# Designing a minibinder against NTF2-related export protein

A helical glutamate, with a lysine for a neighbour and a strip of leucine and isoleucine just beyond, marks this site on the metazoan NTF2-related export protein. All structures and binding effects here are computational estimates that experiments would have to confirm.

Target sequence, possibly a single domain: MAANVLEEGISKKELQPEASPPDIKAMAEQFLATFYQAFDSDRTTLGQLFRPESKLTFEGETYTGPEKILLKYISLPFKQVVHEISTYDSHLTIDGTLLIVVVGRLKTDDNPPLSFTETFNLKQFGDGLFVMNDIFRLSLHNS

Starting binder: NSDDEEDEERFRRLLEKFIRYAEIYAKYKDELSEDEAENFEEFLKDLYERVKKLEEKIERRRSQ

The two are predicted to dock like this:
Amino acid sequence: MAANVLEEGISKKELQPEASPPDIKAMAEQFLATFYQAFDSDRTTLGQLFRPESKLTFEGETYTGPEKILLKYISLPFKQVVHEISTYDSHLTIDGTLLIVVVGRLKTDDNPPLSFTETFNLKQFGDGLFVMNDIFRLSLHNS
Amino acid sequence: NSDDEEDEERFRRLLEKFIRYAEIYAKYKDELSEDEAENFEEFLKDLYERVKKLEEKIERRRSQ
């Protein structure tokens, strides 16, 4: 399997079904660090984390498959971005996938930081761990 | 030499990346807003310029 081909899934440590809570937290933490570091440094590398059936819902609009998901990410109105995680929670679901909810701040270019929430559902296929669902929302501050 | 081989491999990877994303853009550009299309075009322009700079570097070495 060639490591430099974007259309292949990336090798990640396999998600272990029925892993203990400490293992689940460590897996989620490593995924989040990897995902946001990649997003913030070169978001074109994220395509290999998605499968044809993967769905991104971004502020209410849904994109299916790695091409449309990357189209959305690349088209976002900023050149520089930093995701800062405030907190996260994670579960193994009843179907054995890893569900992660993130609350954090998004800093783009010279704009004031915005709060965001992002939810990932991860599934193992072979040696690779893939994002099957990603739901992103800017968290509007209200009174 | 190994520097030439590394640059040629980087050139091939960058060129393939440019072609791939240019094809994606051509396929879906009508689904983008004007601002989204502008952002994607800036991405493609930057990538193309990186491809050109590396091509020039390789050609300069071959001329020595």

The 64-residue binder presents two helices to the target. Each mutant is built on the running best and compared with it.

## K to Q at position 27

Changing K to Q at position 27 is predicted to be strongly deleterious. In the binder's first helix, K27 forms a salt bridge with target E67, and the mutant has no reliable docked structure. Glutamine is polar but neutral, so the missing charge probably matters.

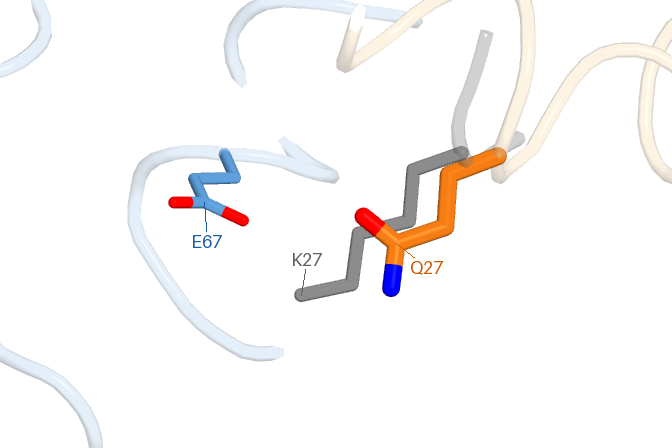
K to Q at position 27 beside target E67, with the old side chain in gray, the new one in orange and the target in blue. Dashes in these pictures mark polar contacts in a single prediction; the discussion ignores those that don't recur across predictions.

## K to Q at position 27, E to M at 31, N to Q at 39

Together these changes give a large predicted loss. Binder K27 and E31 pair with target E67 and K68, while binder N39 hydrogen-bonds to the backbone of target S75. The mutant neutralizes both charges and cannot be placed confidently. Q27 does as badly alone, so this says little about the other two.

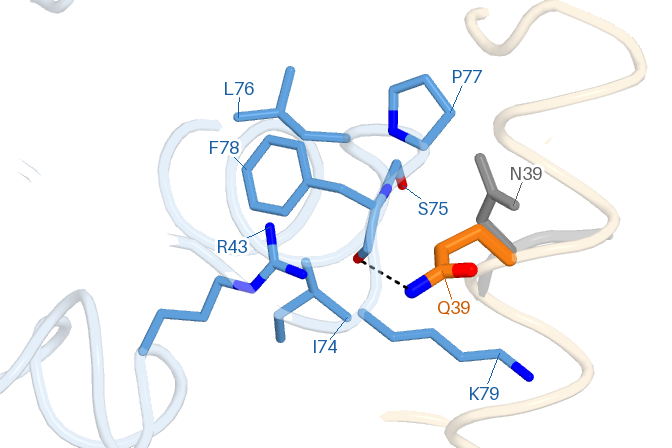
N to Q at position 39, with target residues including S75, L76 and P77.

## I to L at position 24

I to L at position 24 is predicted to be beneficial and becomes the running best. Either first-helix side chain rests against target E67. The new contacts are on the binder's second helix: N39 reaches target P77, E42 packs against target K79, and D46 forms a salt bridge with that lysine. Leucine's different branching may let the whole binder settle more closely.

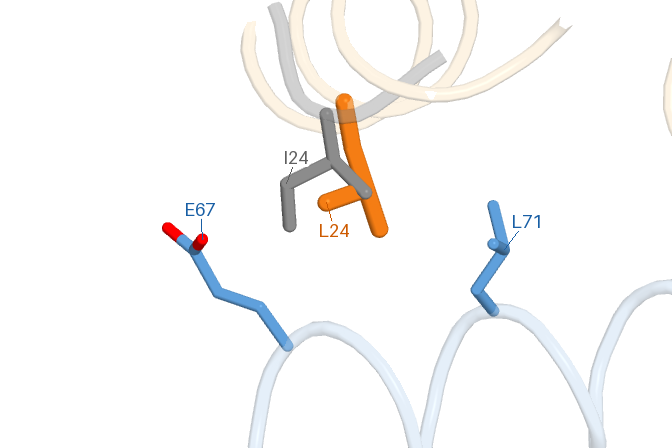
I to L at position 24 near target E67 and L71.

## Y to W at position 28, L to F at 32, D to A at 46

A large loss is predicted for this trio. Binder Y28 hydrogen-bonds to target E67 and lies against target K68 and L71, loop residue L32 also covers that leucine, and D46 pairs with target K79. No convincing complex emerges, perhaps because two enlarged side chains crowd target L71, though no change is tested separately.

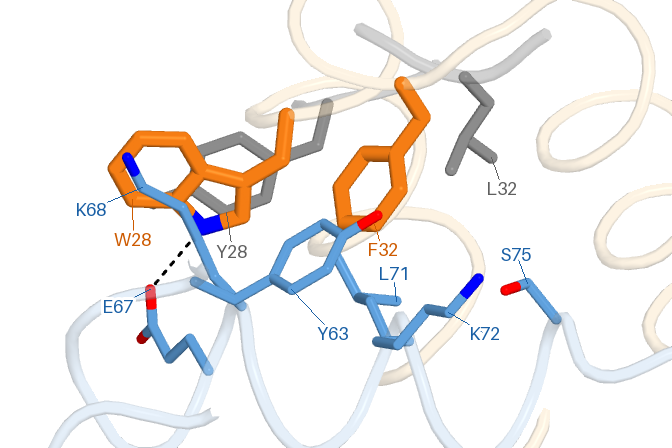
Y to W at position 28 and L to F at 32, with target E67, K68, L71 and K72.

## L to V at position 54

L to V at position 54 is predicted to be neutral and is not kept. Neither side chain makes lasting contact with the target from this part of the second helix.

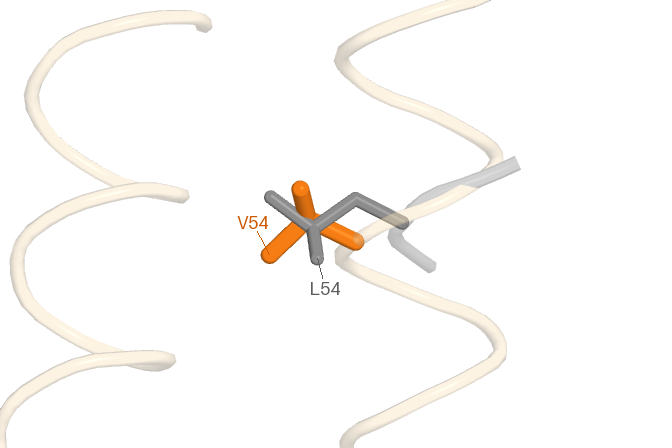
L to V at position 54, with no target residue close enough to draw.

## K to S at position 17

With K to S at position 17, the prediction is a large loss. Binder K17 forms a salt bridge with target D42 and a hydrogen bond with target T44. Serine holds neither, probably because it is too short to reach them in this design.

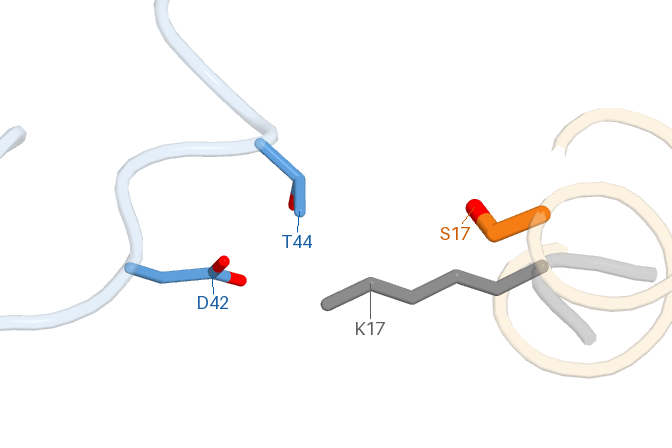
K to S at position 17 near target D42 and T44.

## L to F at position 24, E to G at 31, D to S at 46

This combination is predicted to be strongly deleterious. It puts a ring where binder L24 meets target E67 and removes the acids that pair with target K68 and K79. Glycine also tends to weaken helices. Any of these could explain why the docking becomes uncertain.

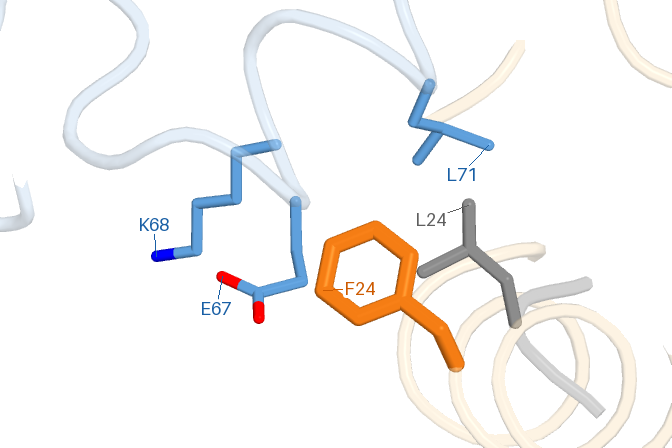
L to F at position 24 beside target E67, K68 and L71.

## Y to S at position 21

Y to S at position 21 brings a predicted gain and is carried forward. Binder Y21 hydrogen-bonds to the backbone of target T44 and packs against target T44, L70 and I74, whereas serine only grazes the threonine. Binder K17 loses its hydrogen bond to target T44, but L24 now reaches target L70. The contacts alone hardly explain a gain; the bulky ring may hinder a closer fit.

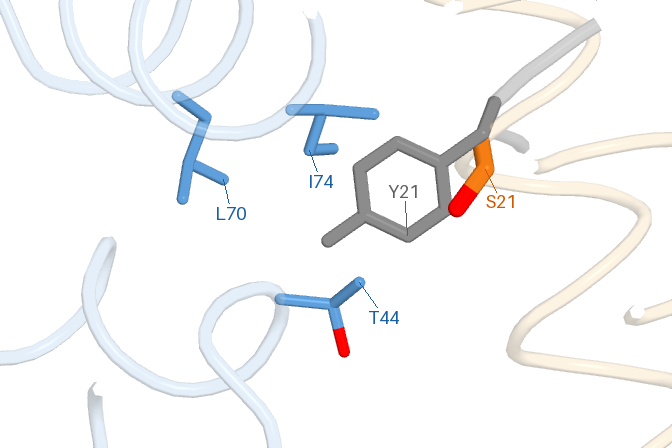
Y to S at position 21, with target T44, L70 and I74.

## F to L at position 40

F to L at position 40 is predicted to be highly deleterious. Leucine keeps the ring's contacts with target L71 and I74 and adds target S75, but binder E36 and E42 lose their packing against target S75 and K79. A shift of the second helix is possible, though these small differences do not account for the size of the loss.

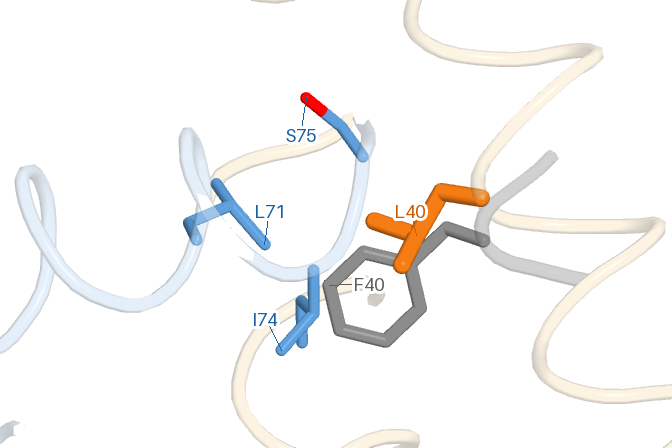
F to L at position 40 near target L71, I74 and S75.

## K to A at position 17, Y to R at 28, N to Q at 39

The predicted result of these changes is a large loss. They remove binder K17's salt bridge to target D42, replace the Y28 ring with a positive charge near target K68, and lengthen the amide that binds the backbone of target S75. With three parts of the interface disturbed, no dependable binding arrangement is found.

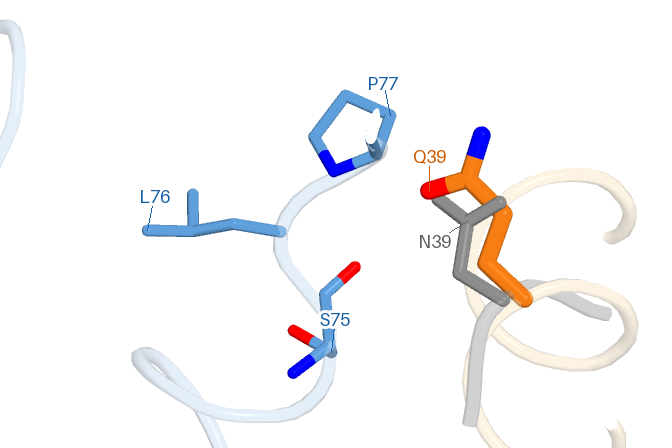
N to Q at position 39 beside target S75, L76 and P77.

## R to K at position 61

R to K at position 61 has no appreciable predicted effect, so arginine stays. The swap preserves charge near the binder's C terminus, where neither residue steadily engages the target.

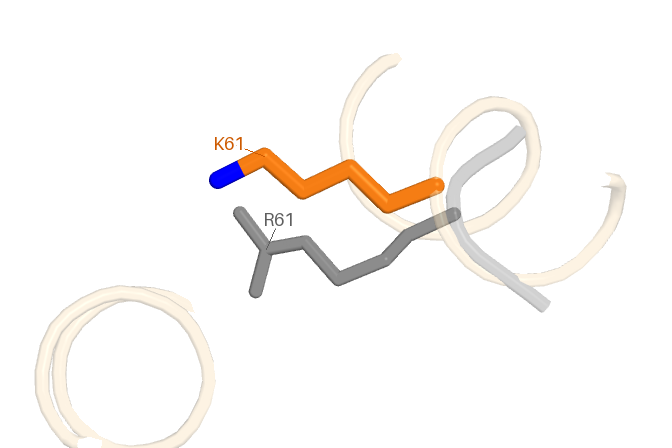
R to K at position 61, with no target residue near enough to show.

## K to S at position 17, F to V at 40, Y to A at 48

These three changes are predicted to be beneficial and enter the running best. Binder S17 gives up the salt bridge but hydrogen-bonds to target D42 and T44, and binder R20 gains hydrogen bonds and packing at target T44. V40 contacts target I74 and S75, leaving target L71, while position 48 stays off the interface. The binder's salt bridges from E36 to target K72 and from D46 to target K79 disappear.

Serine at 17 is a large predicted loss in the earlier design that still has Y21. Smaller side chains at 21 and 40 may now bring it within reach of the target, but no single change can take the credit.

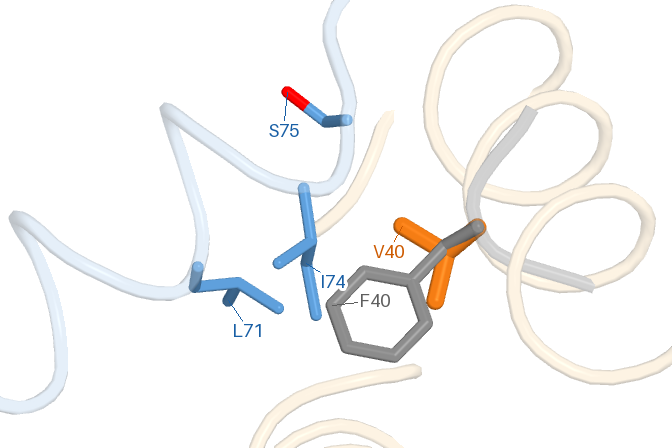
F to V at position 40, with target L71, I74 and S75.

## F to L at position 43, D to F at 46, V to I at 51

This set yields a predicted gain and is kept. Binder F43 lies against target R43, T44 and I74, whereas L43 contacts target I74 and K79. Binder D46 no longer has a partner, and F46 packs against target K79 and Q80, plausibly using the nonpolar stems of those polar side chains. Position 51 makes no steady contact.

Elsewhere, binder R20 forms a salt bridge with target D42, L24 reaches target I74, and E36 regains target K72. Binder S17 and R20 lose packing on target T44 and L70, respectively. The benefit belongs to the set as a whole.

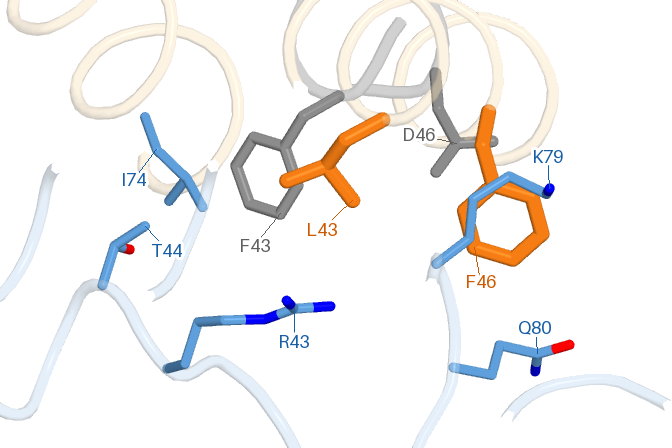
F to L at position 43 and D to F at 46, with target R43, T44, I74, K79 and Q80.

## L to N at position 32, L to M at 43, R to M at 50

Predicted binding suffers a large loss with these changes. Binder L32 covers target L71, L43 sits against target I74 and K79, and R50 only brushes target Q80. The mutant's position on the target is unresolved. Putting polar asparagine against a leucine is one plausible cause.

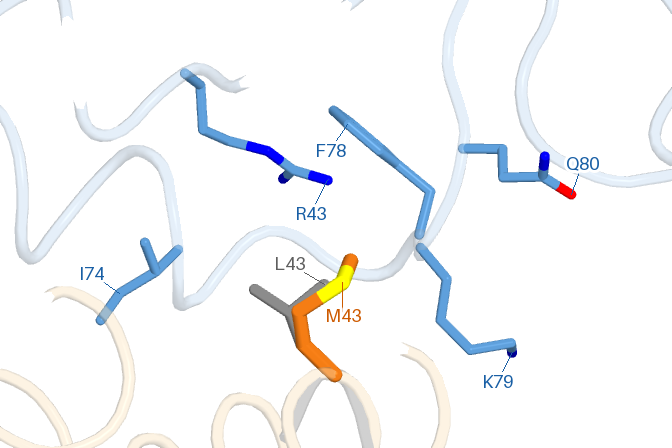
L to M at position 43, laid onto the earlier design's pose near target I74, F78 and K79.

## R to Q at position 20, Y to N at 28, E to Y at 31

This mutant is predicted to be strongly deleterious. Binder Q20 loses arginine's hold on target D42 and T44. N28 keeps only target L71, dropping the hydrogen bond to target E67, and Y31 touches target K68 without a salt bridge. Binder L24 trades target I74 for L71, and a little other packing appears, but this apparently cannot replace the polar links.

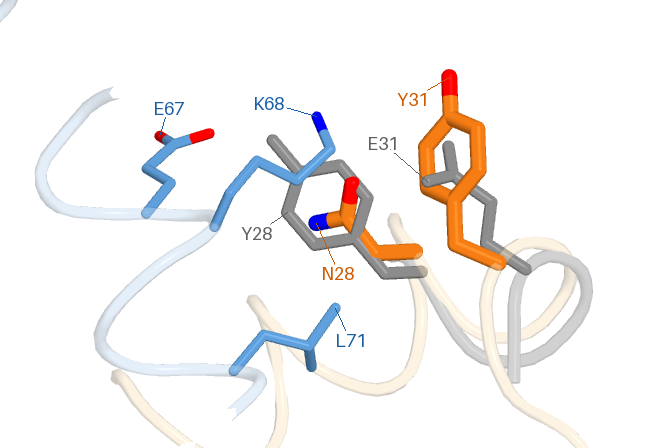
Y to N at position 28 and E to Y at 31 beside target E67, K68 and L71.

## E to P at position 31, L to D at 43, F to Y at 46

Here the changes add up to a large predicted loss. Proline removes the salt bridge to target K68 and may distort the end of the first helix. Aspartate puts a charge against nonpolar target I74, and tyrosine adds a hydroxyl near target K79 and Q80. The complex is too uncertain to separate these effects.

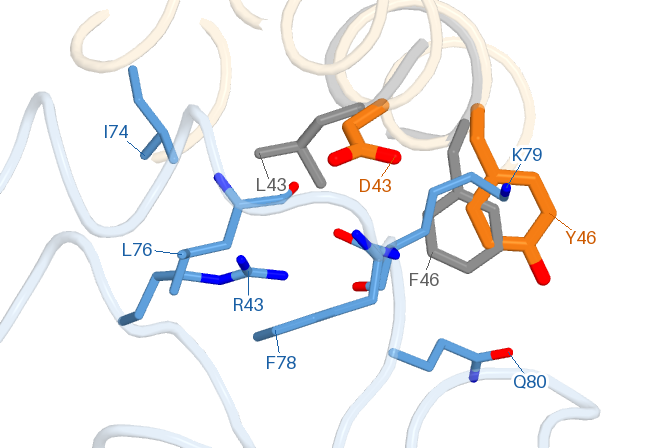
L to D at position 43 and F to Y at 46, laid onto the earlier design's pose near target I74, K79 and Q80.

## S to M at position 21, K to L at 27, Y to E at 28

Making these changes is predicted to be severely deleterious. Methionine restores bulk near target T44 and I74, leucine removes the salt bridge to target E67, and glutamate brings a like charge toward that acid. As with the other mutants lacking K27, no trustworthy docked structure results.

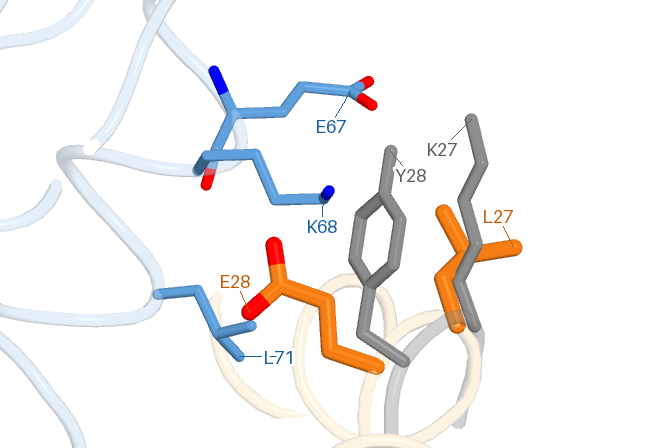
Y to E at position 28 and K to L at 27, laid onto the earlier design's pose near target E67, K68 and L71.

## R to K at position 20

R to K at position 20 is predicted to be neutral, and arginine is retained. Lysine still packs against target T44 but loses both the hydrogen bond to it and the salt bridge to target D42. The contacts do not explain why this costs so little.

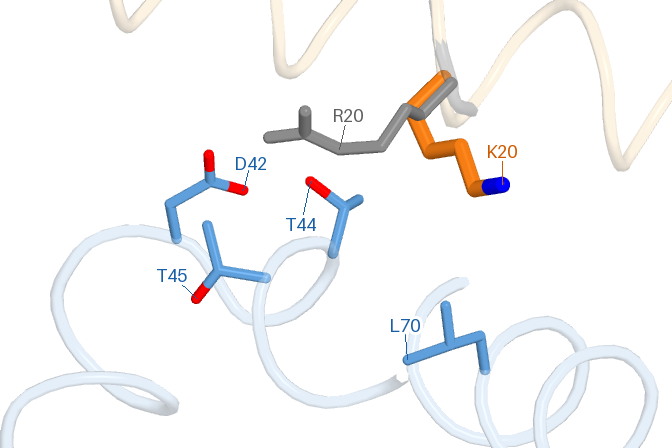
R to K at position 20, with target D42, T44, T45 and L70.

## The best design

The overall best carries S17, S21, L24, V40, L43, F46, A48 and I51. Its interface is confidently modelled, and it shows a large predicted gain over the start.

Final binder: NSDDEEDEERFRRLLESFIRSAELYAKYKDELSEDEAENVEELLKFLAERIKKLEEKIERRRSQ

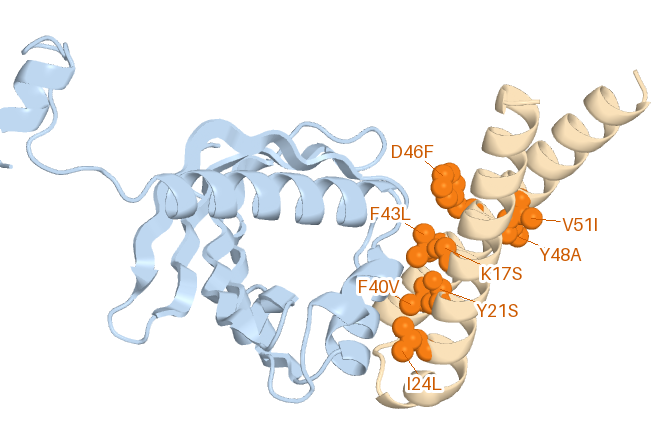
The final complex, with the target in pale blue, the binder in pale orange and side chains that differ from the start as orange spheres.

## What this target wants from a binder

The predictions favor a nonpolar core bordered by complementary charges. Binder L24, Y28, L32, V40 and L43 cover target L70, L71 and I74, and F46 extends the packing to target K79 and Q80. At the rim, binder K27 pairs with target E67, the best-supported charge requirement, while acids at 31 and 36 meet target K68 and K72. Binder Y28 hydrogen-bonds to target E67, and N39 to the backbone of target S75.

Near target D42 and T44, the predictions favor a small residue at binder position 21 and a basic one at 20, with serine at 17 suitable only in the right surroundings. Conservative changes at 54 and 61 matter little. They argue against neutralizing 27 or using leucine at 40 in the setting tested. Less certainly, since the evidence comes from combined changes, avoid replacing Y28 or E31, or putting polar side chains at 32 and 43.